# Side-chain swaps in a minibinder against a DUF4440 protein

The target is a DUF4440 domain-containing protein from Gammaproteobacteria. Its site combines strands bearing hydrophobic side chains, a largely polar helix and neighbouring loops.

Target sequence: MHTSLKKKLVELELYLLKADVRVSVQDLDQLIHDDFLEFGGSGISFGKKEVLKQLPREKCPEFSATAFELRHLSCDVAQLVYRATMKKPGEFITRYSLRSSLWRKSQGRWQMIFHQGTPCEPF

Starting binder, 76 residues: SDEAAVLAAAEADGERVRDLIRDRLPDADIYLAIVYDEEIGDYYAEVEAVYRESGERSISRYYFNPETGRFFEIDL

Modelled complex:
Amino acid sequence: MHTSLKKKLVELELYLLKADVRVSVQDLDQLIHDDFLEFGGSGISFGKKEVLKQLPREKCPEFSATAFELRHLSCDVAQLVYRATMKKPGEFITRYSLRSSLWRKSQGRWQMIFHQGTPCEPF
Amino acid sequence: SDEAAVLAAAEADGERVRDLIRDRLPDADIYLAIVYDEEIGDYYAEVEAVYRESGERSISRYYFNPETGRFFEIDL
Repeated sequence: MHTSLKKKLVELELYLLKADVRVSVQDLDQLIHDDFLEFGGSGISFGKKEVLKQLPREKCPEFSATAFELRHLSCDVAQLVYRATMKKPGEFITRYSLRSSLWRKSQGRWQMIFHQGTPCEPF
Repeated sequence: SDEAAVLAAAEADGERVRDLIRDRLPDADIYLAIVYDEEIGDYYAEVEAVYRESGERSISRYYFNPETGRFFEIDL
């Protein structure tokens, strides 16, 4: 049922946004696919190696994430789209974005294989 | 790896980052410094944006990847 899968993937997405998860290389390694790709906000793409190296050493931003929709692309690939706010440590402004994540299931486990945020107007 | 070479690469890519931020934030004056983070063992670009009309300020950090020679920002 799409509703149960949506709930599961939303929980995993939100789990990745938690400070205690982002400092754990083991948790990141389990949740992020080896072929992970992100189109970053600076216009530079990067993969799993960069995430596992950098997230544990960054202060966690303040996130909110709402309006999740699940697009079931195949039996083992799903897309989450949602709206997010992010306030990085030391910044006074809040960044607003539309987010897209691709999740892939293999061996009974879902892992994030793609992420991108697109700047948008406040909502 | 040669630390002087890594710093030179970071300073060179810092120009790209400054231009990117200037285009993103046309209403702000952009100040960029290359900083060594002893905890991480790598460089980052500390970017201060000062908005000309309001005087508001923000600070962002862009971490350097010495293998690619580029700064990047994680949105995840």

The binder initially lays F72, on strand 4, across target I44 and F46. Its tail follows, with backbone hydrogen bonds to target R22, E38 and R99. Binder helix 1 meets the target's G41–S42 loop, and strand 3 meets target E91 and F92.

All structures and binding effects here are computed, not measured. Each variant is built on the best design so far, called the template, and compared with it. Swaps always refer to binder residues.

## 1. I59→E/L76→P

Against the target, the I59→E/L76→P variant is predicted to perform far worse than the template. The binder's terminal L76 rests on target M112 and H115, with its backbone bonded to R22 and E38, while I59 only grazes target G90 and E91.

The variant cannot be placed reliably, so its contacts are unknown. Proline lacks a backbone NH and may disrupt the tail's hydrogen bonds, and glutamate may be repelled by target E91. Either could be responsible.

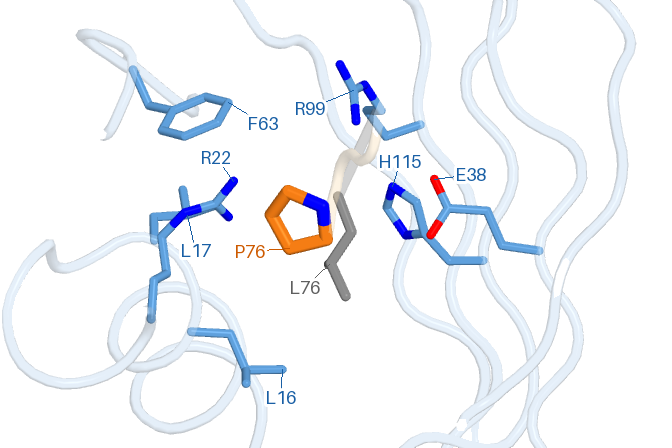
L76→P near target R22, E38, R99 and H115, with the old side chain gray, the new one orange and target residues blue. Dashes in these pictures mark polar contacts in a single prediction; a bond that most other predictions lack is treated as absent in the text.

## 2. L20→Y/F71→V

With L20→Y/F71→V, binding is expected to decrease relative to the template. Binder L20, on helix 1, lies against target S42, and F71, on strand 4, brushes target S42 and I44. No dependable bound arrangement emerges for the variant. Tyrosine may crowd the target loop, or the smaller valine may leave strand 4 less well supported.

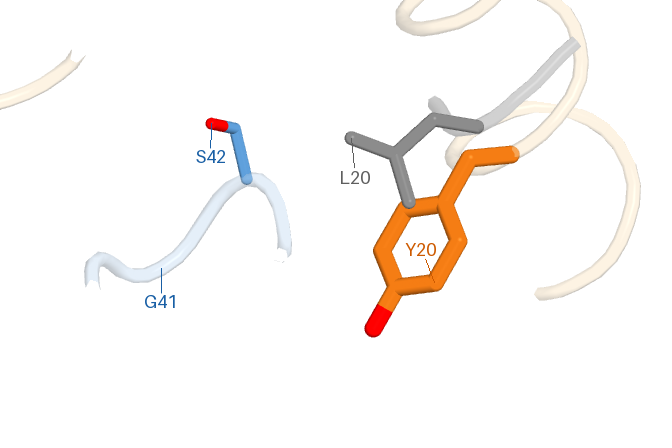
L20→Y beside target G41 and S42, with the variant overlaid on the earlier design's pose.

## 3. N65→Q/E73→F

N65→Q/E73→F is worth a look, because it hardly moves predicted binding. Glutamine at binder position 65 preserves the hydrogen bond to target E50. In the tail, F73 gives up salt bridges to target K88 and R95 and leans on S42, while binder S58 picks up target G90. The new packing may offset the lost charge pairs. Neither swap is kept.

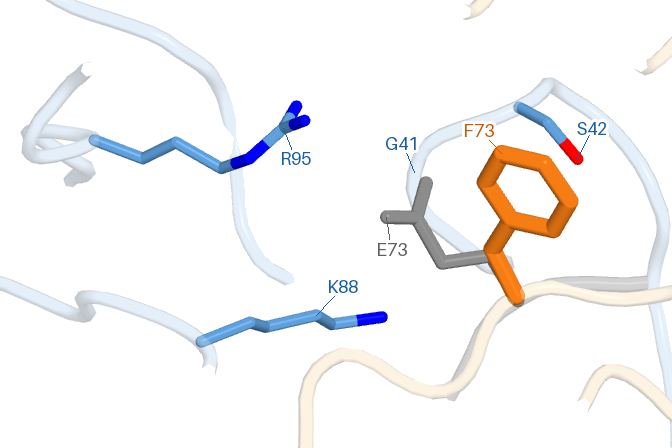
E73→F among target G41, S42, K88 and R95.

## 4. E56→R/S60→F

Here the binder carries E56→R/S60→F, which roughly matches the template in modelled binding. Both positions lie on strand 3. Residue 56 touches target F92 with either charge, suggesting that the contact relies on the side chain's carbon stretch. F60 trades hydrogen bonds to target E91 and R95 for packing against E91, and binder L25 gains contact with target I93. The template stays unchanged.

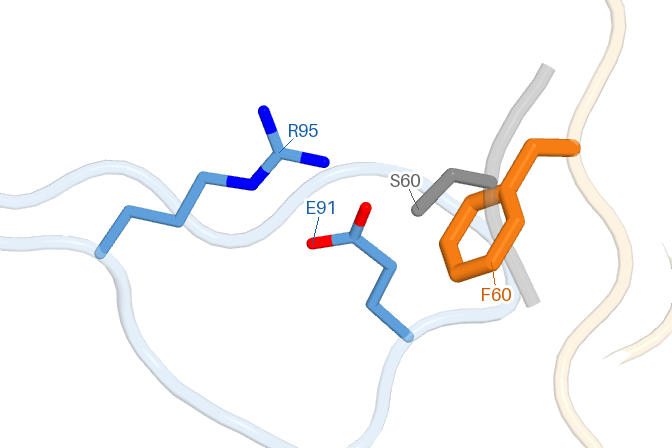
S60→F next to target E91 and R95.

## 5. S60→V/Y62→F

With S60→V/Y62→F included, the binder is predicted to outbind the template. Valine, which suits strands, replaces serine's hydrogen bonds to target E91 and R95 with packing against E91. Binder F62 still sits on target S42, so the tyrosine hydroxyl appears unnecessary there.

Elsewhere, binder R16 gains a hydrogen bond to the target S42 backbone, and binder D42 forms a salt bridge with target R57. The benefit cannot be assigned to one swap, and both enter the template.

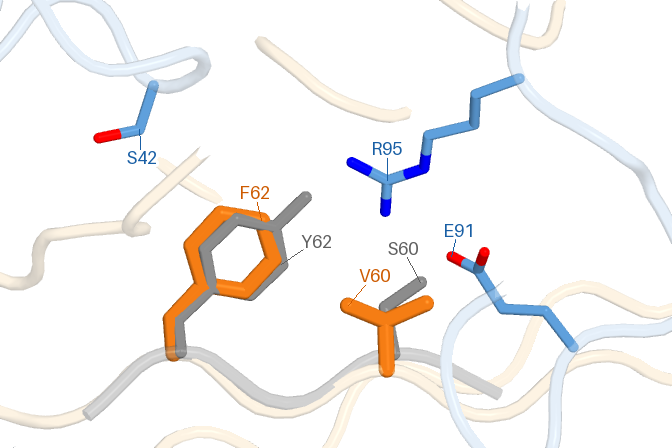
S60→V and Y62→F with target S42, E91 and R95.

## 6. L25→Y/R70→H

The L25→Y/R70→H variant is expected to gain affinity for the target. Binder L25, in the loop after helix 1, has no lasting target contact, whereas the longer tyrosine reaches target I93, which binder Y51 stops touching. On strand 4, histidine lies against target I44 as arginine did. Rings offer broad surfaces that may suit both isoleucines, though their contributions are not separated. This variant becomes the template.

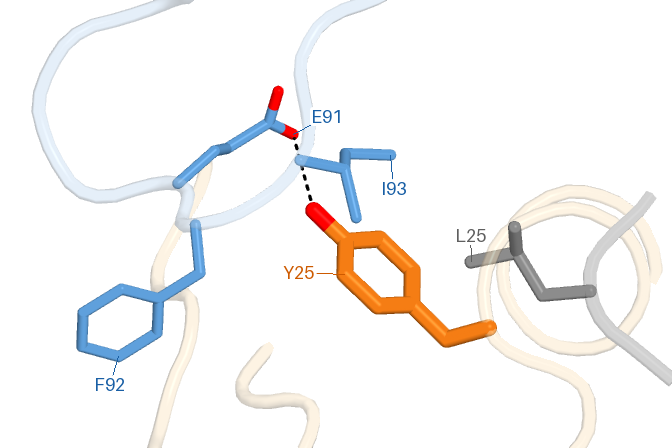
L25→Y beside target E91, F92 and I93.

## 7. Y25→K/L76→I

Against the target, Y25→K/L76→I is computed to perform worse than the template. Lysine exchanges the ring's contact with target I93 for a salt bridge to E91, and binder S58 loses its hydrogen bond to the target F92 backbone. Binder I76 retains the tail's contacts and adds packing against target L16 and E38. The losses hint that a charge pair is a poor substitute for the ring, but isoleucine's different shape could also contribute.

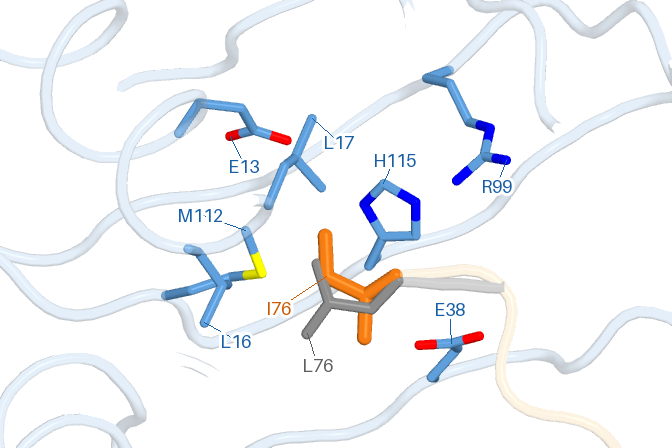
L76→I among target L16, E38, M112 and H115.

## 8. R24→Q/D75→Y

Once R24→Q/D75→Y is introduced, binding is expected to fall below that of the template. Binder R24, on helix 1, bonds to the target G41 backbone and lies against R95 despite their shared charge. Glutamine holds neither contact.

Binder Y75 keeps the backbone bonds to target E38 and R99 and adds packing against G41, M86, R99 and G117. However, binder Y51, S58 and I59 lose contacts along the target's G90–F92 loop. Losing arginine or accommodating a bulky ring may shift the binder.

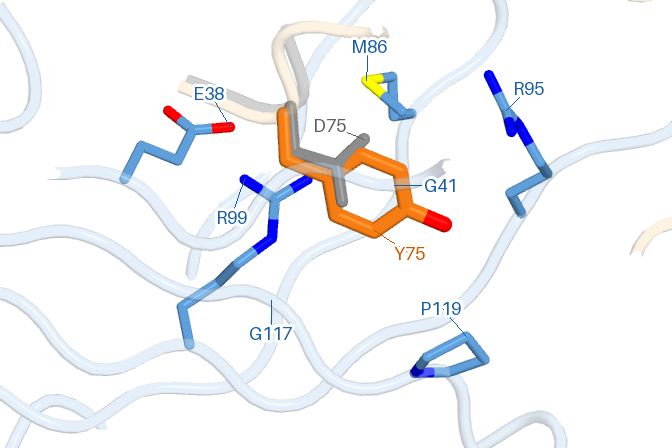
D75→Y with target E38, G41, M86, R99 and G117.

## 9. Y63→E/H70→I

Y63→E/H70→I is worth a look, because it impairs predicted binding. Each position keeps its partner, with binder residue 63 against target Q54 and residue 70 against target I44. Hydrogen bonds to the target G41 backbone rearrange, as binder R24 and E73 lose theirs and D75 gains one. The direct contacts do not explain the decline, which may reflect this indirect shift.

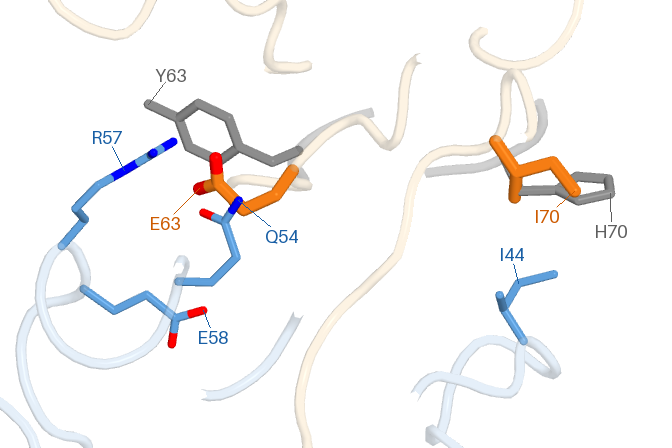
Y63→E and H70→I near target I44, Q54, R57 and E58.

## 10. Y25→A/E73→H

This binder carries Y25→A/E73→H and underperforms the template in modelled binding. Alanine no longer reaches target I93, and binder Y51, E56 and S58 lose packing against target E91 or F92. Binder H73 keeps the backbone bond to target G41 and rests against it, but lacks the salt bridges to K88 and R95. Variant 3 loses those bridges at little net cost, so the missing tyrosine is a plausible, unproven cause.

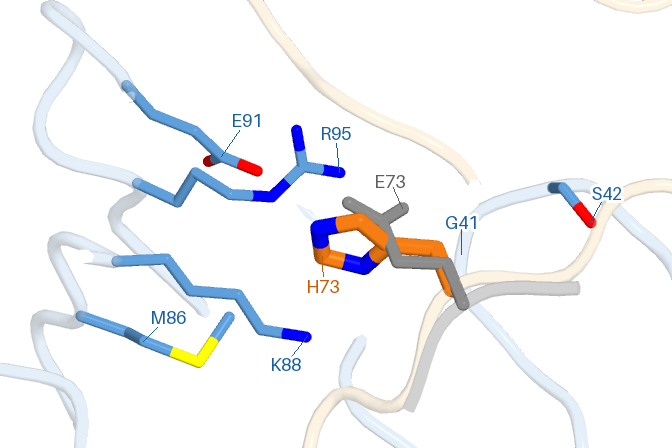
E73→H among target G41, K88, E91 and R95.

## 11. F71→L/D75→Q

With F71→L/D75→Q included, the binder is predicted to track the template closely. Binder L71 makes a backbone hydrogen bond to target S42, which F71 only skims. Q75 removes a negative charge beside target E38, bonds to the backbones of target F39 and G117, and touches G40 and G41.

Binder E39 and Y63 also gain polar contacts, but R24 loses its bond to target G41, and binder F72 and I74 lose some packing on the target helix. These changes may cancel, and the swaps are not carried forward.

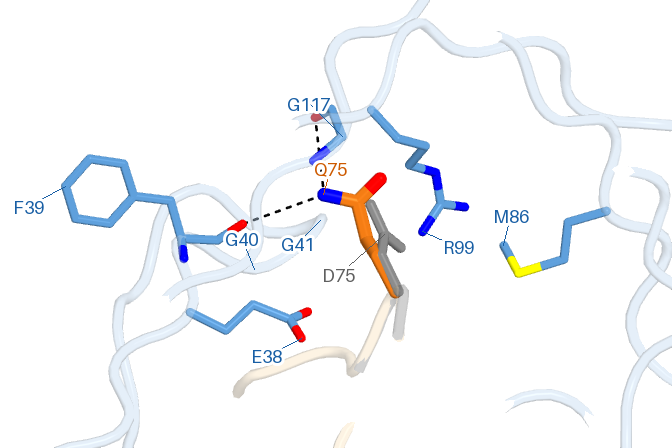
D75→Q near target E38, F39, G40, G41 and G117.

## 12. F71→I/E73→L

The F71→I/E73→L variant is expected to suffer a large loss of affinity. Binder I71 bonds through its backbone to target S42, but L73 makes only glancing contacts, losing the salt bridges to target K88 and R95 and the backbone bond to G41. Unlike phenylalanine and histidine at this position, leucine finds no firm packing in return, which may explain the size of the drop. Isoleucine may add a cost of its own.

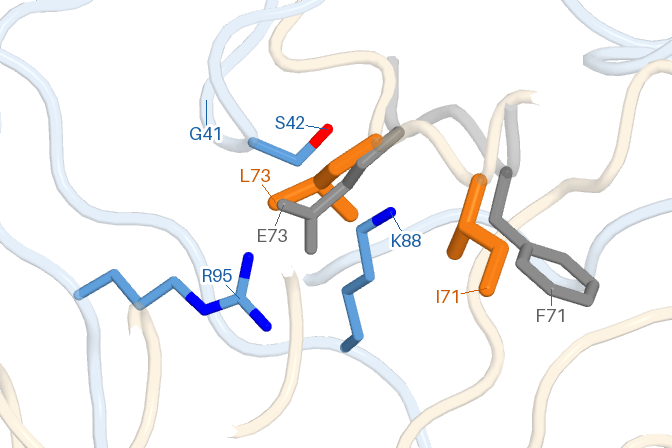
E73→L and F71→I with target G41, S42, K88 and R95.

## 13. R24→E/F72→I

Against the target, R24→E/F72→I is predicted to do worse than the template. Binder E24 forms a salt bridge with target R95, but arginine's bond to target G41 disappears and binder E73 loses its own bridge to R95. The charge reversal thus relocates a salt bridge without adding one. Binder I72 still meets target I44, F46 and E50 but misses Q54, and may cover this patch less well than a ring.

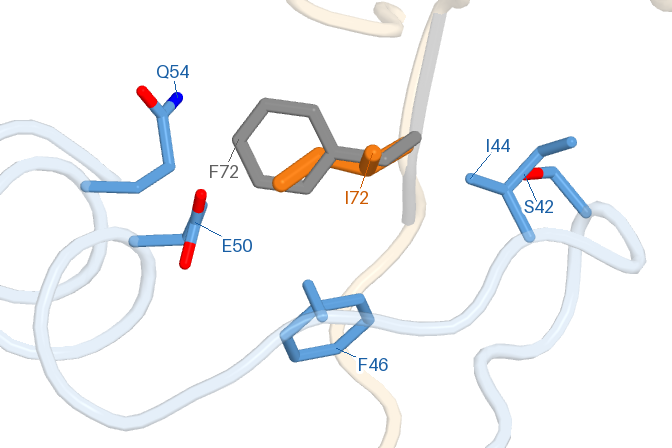
F72→I beside target I44, F46, E50 and Q54.

## 14. Y51→H/S58→Q

With Y51→H/S58→Q, binding is expected to decrease relative to the template. On strand 2, histidine keeps tyrosine's contact with target F92, using a smaller, more polar ring. On strand 3, glutamine touches target E91 and F92 but lacks serine's hydrogen bond to the F92 backbone. A short side chain may fit this close approach better, although either swap could carry the penalty.

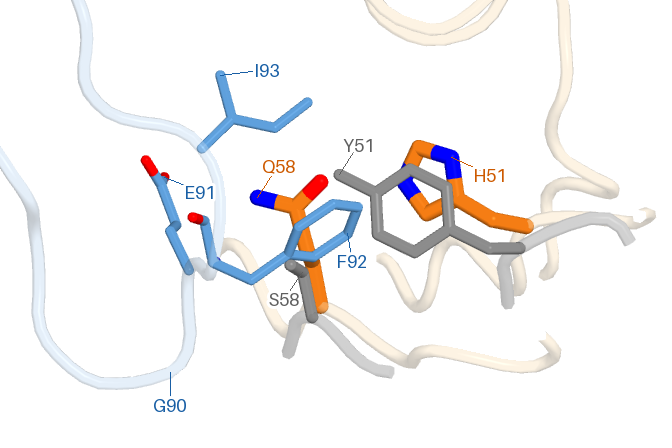
S58→Q and Y51→H along target G90, E91, F92 and I93.

## 15. V60→S/D75→M

V60→S/D75→M is worth a look, because it improves predicted binding. Binder position 60 returns to serine and regains a hydrogen bond to target E91. Binder M75 preserves the backbone bonds to target E38 and R99, removes the like charge near E38, and settles against G41, M86, R95 and R99.

A flexible, uncharged chain plausibly suits this space. Charge removal does not guarantee a gain, since the tyrosine and glutamine variants, with their own companion swaps, show none. Both swaps enter the template.

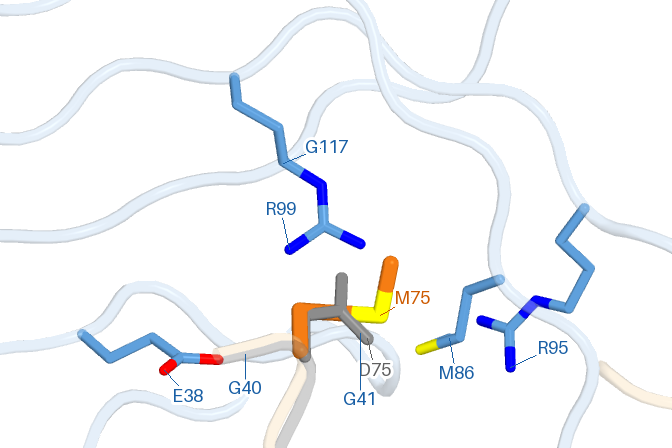
D75→M among target E38, G41, M86, R95 and R99.

## 16. Y63→F/F71→I

Here the binder carries Y63→F/F71→I, which falls short of the template in computed binding. Binder F63 keeps contact with target Q54 and adds E58, and residue 71 bonds through its backbone to target S42 both before and after. Elsewhere, binder N65 loses its hydrogen bond to target E50, and binder M75 loses contact with target R95. Contacts at the swapped positions offer no clear explanation, and the template stands.

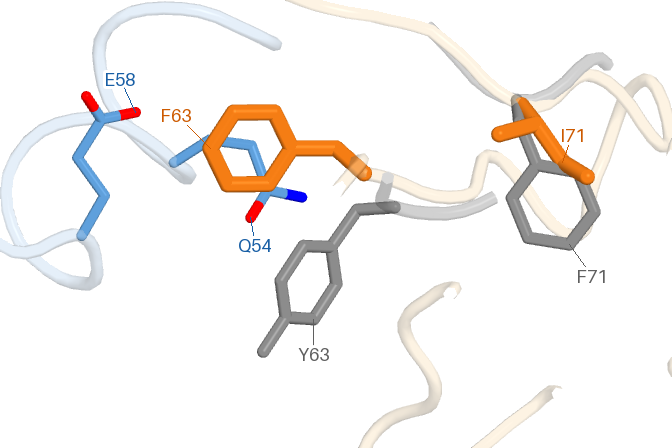
Y63→F and F71→I with target Q54 and E58.

## The resulting design

Variant 15 is the best overall, with a confidently modelled interface and far better predicted binding than the start. It carries L25→Y/Y62→F/R70→H/D75→M, with position 60 back at serine.

Final sequence: SDEAAVLAAAEADGERVRDLIRDRYPDADIYLAIVYDEEIGDYYAEVEAVYRESGERSISRFYFNPETGHFFEIML

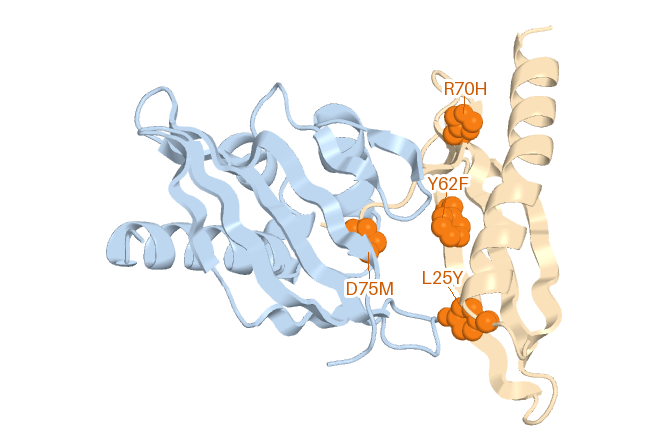
The whole final complex, with the target pale blue, the binder pale orange and side chains that differ from the start as orange spheres.

## What this target wants from a binder

Because swaps come in pairs, preferences at single positions are inferences. The predictions favor a tail whose backbone bonds to target R22, E38, G41 and R99. Along that tail, they favor glutamate at 73 facing target K88 and R95, a flexible hydrophobic residue at 75, and leucine at 76 against target M112 and H115. Hydrophobic F72 and I74 on the binder cover the patch around target F46.

At the target's G90–I93 loop, the favored binder has aromatic rings at 25 and 51 and a small serine at 58, while 56 and 60 appear tolerant. It also places R24 at target G41, L20 and F62 at target S42, H70 at target I44, and Y63 at target Q54.

The predictions argue against proline at binder position 76, leucine at 73, alanine or lysine at 25, and replacing R24 or Y63. Valine and isoleucine at 71 likewise appear only in variants predicted to bind more weakly.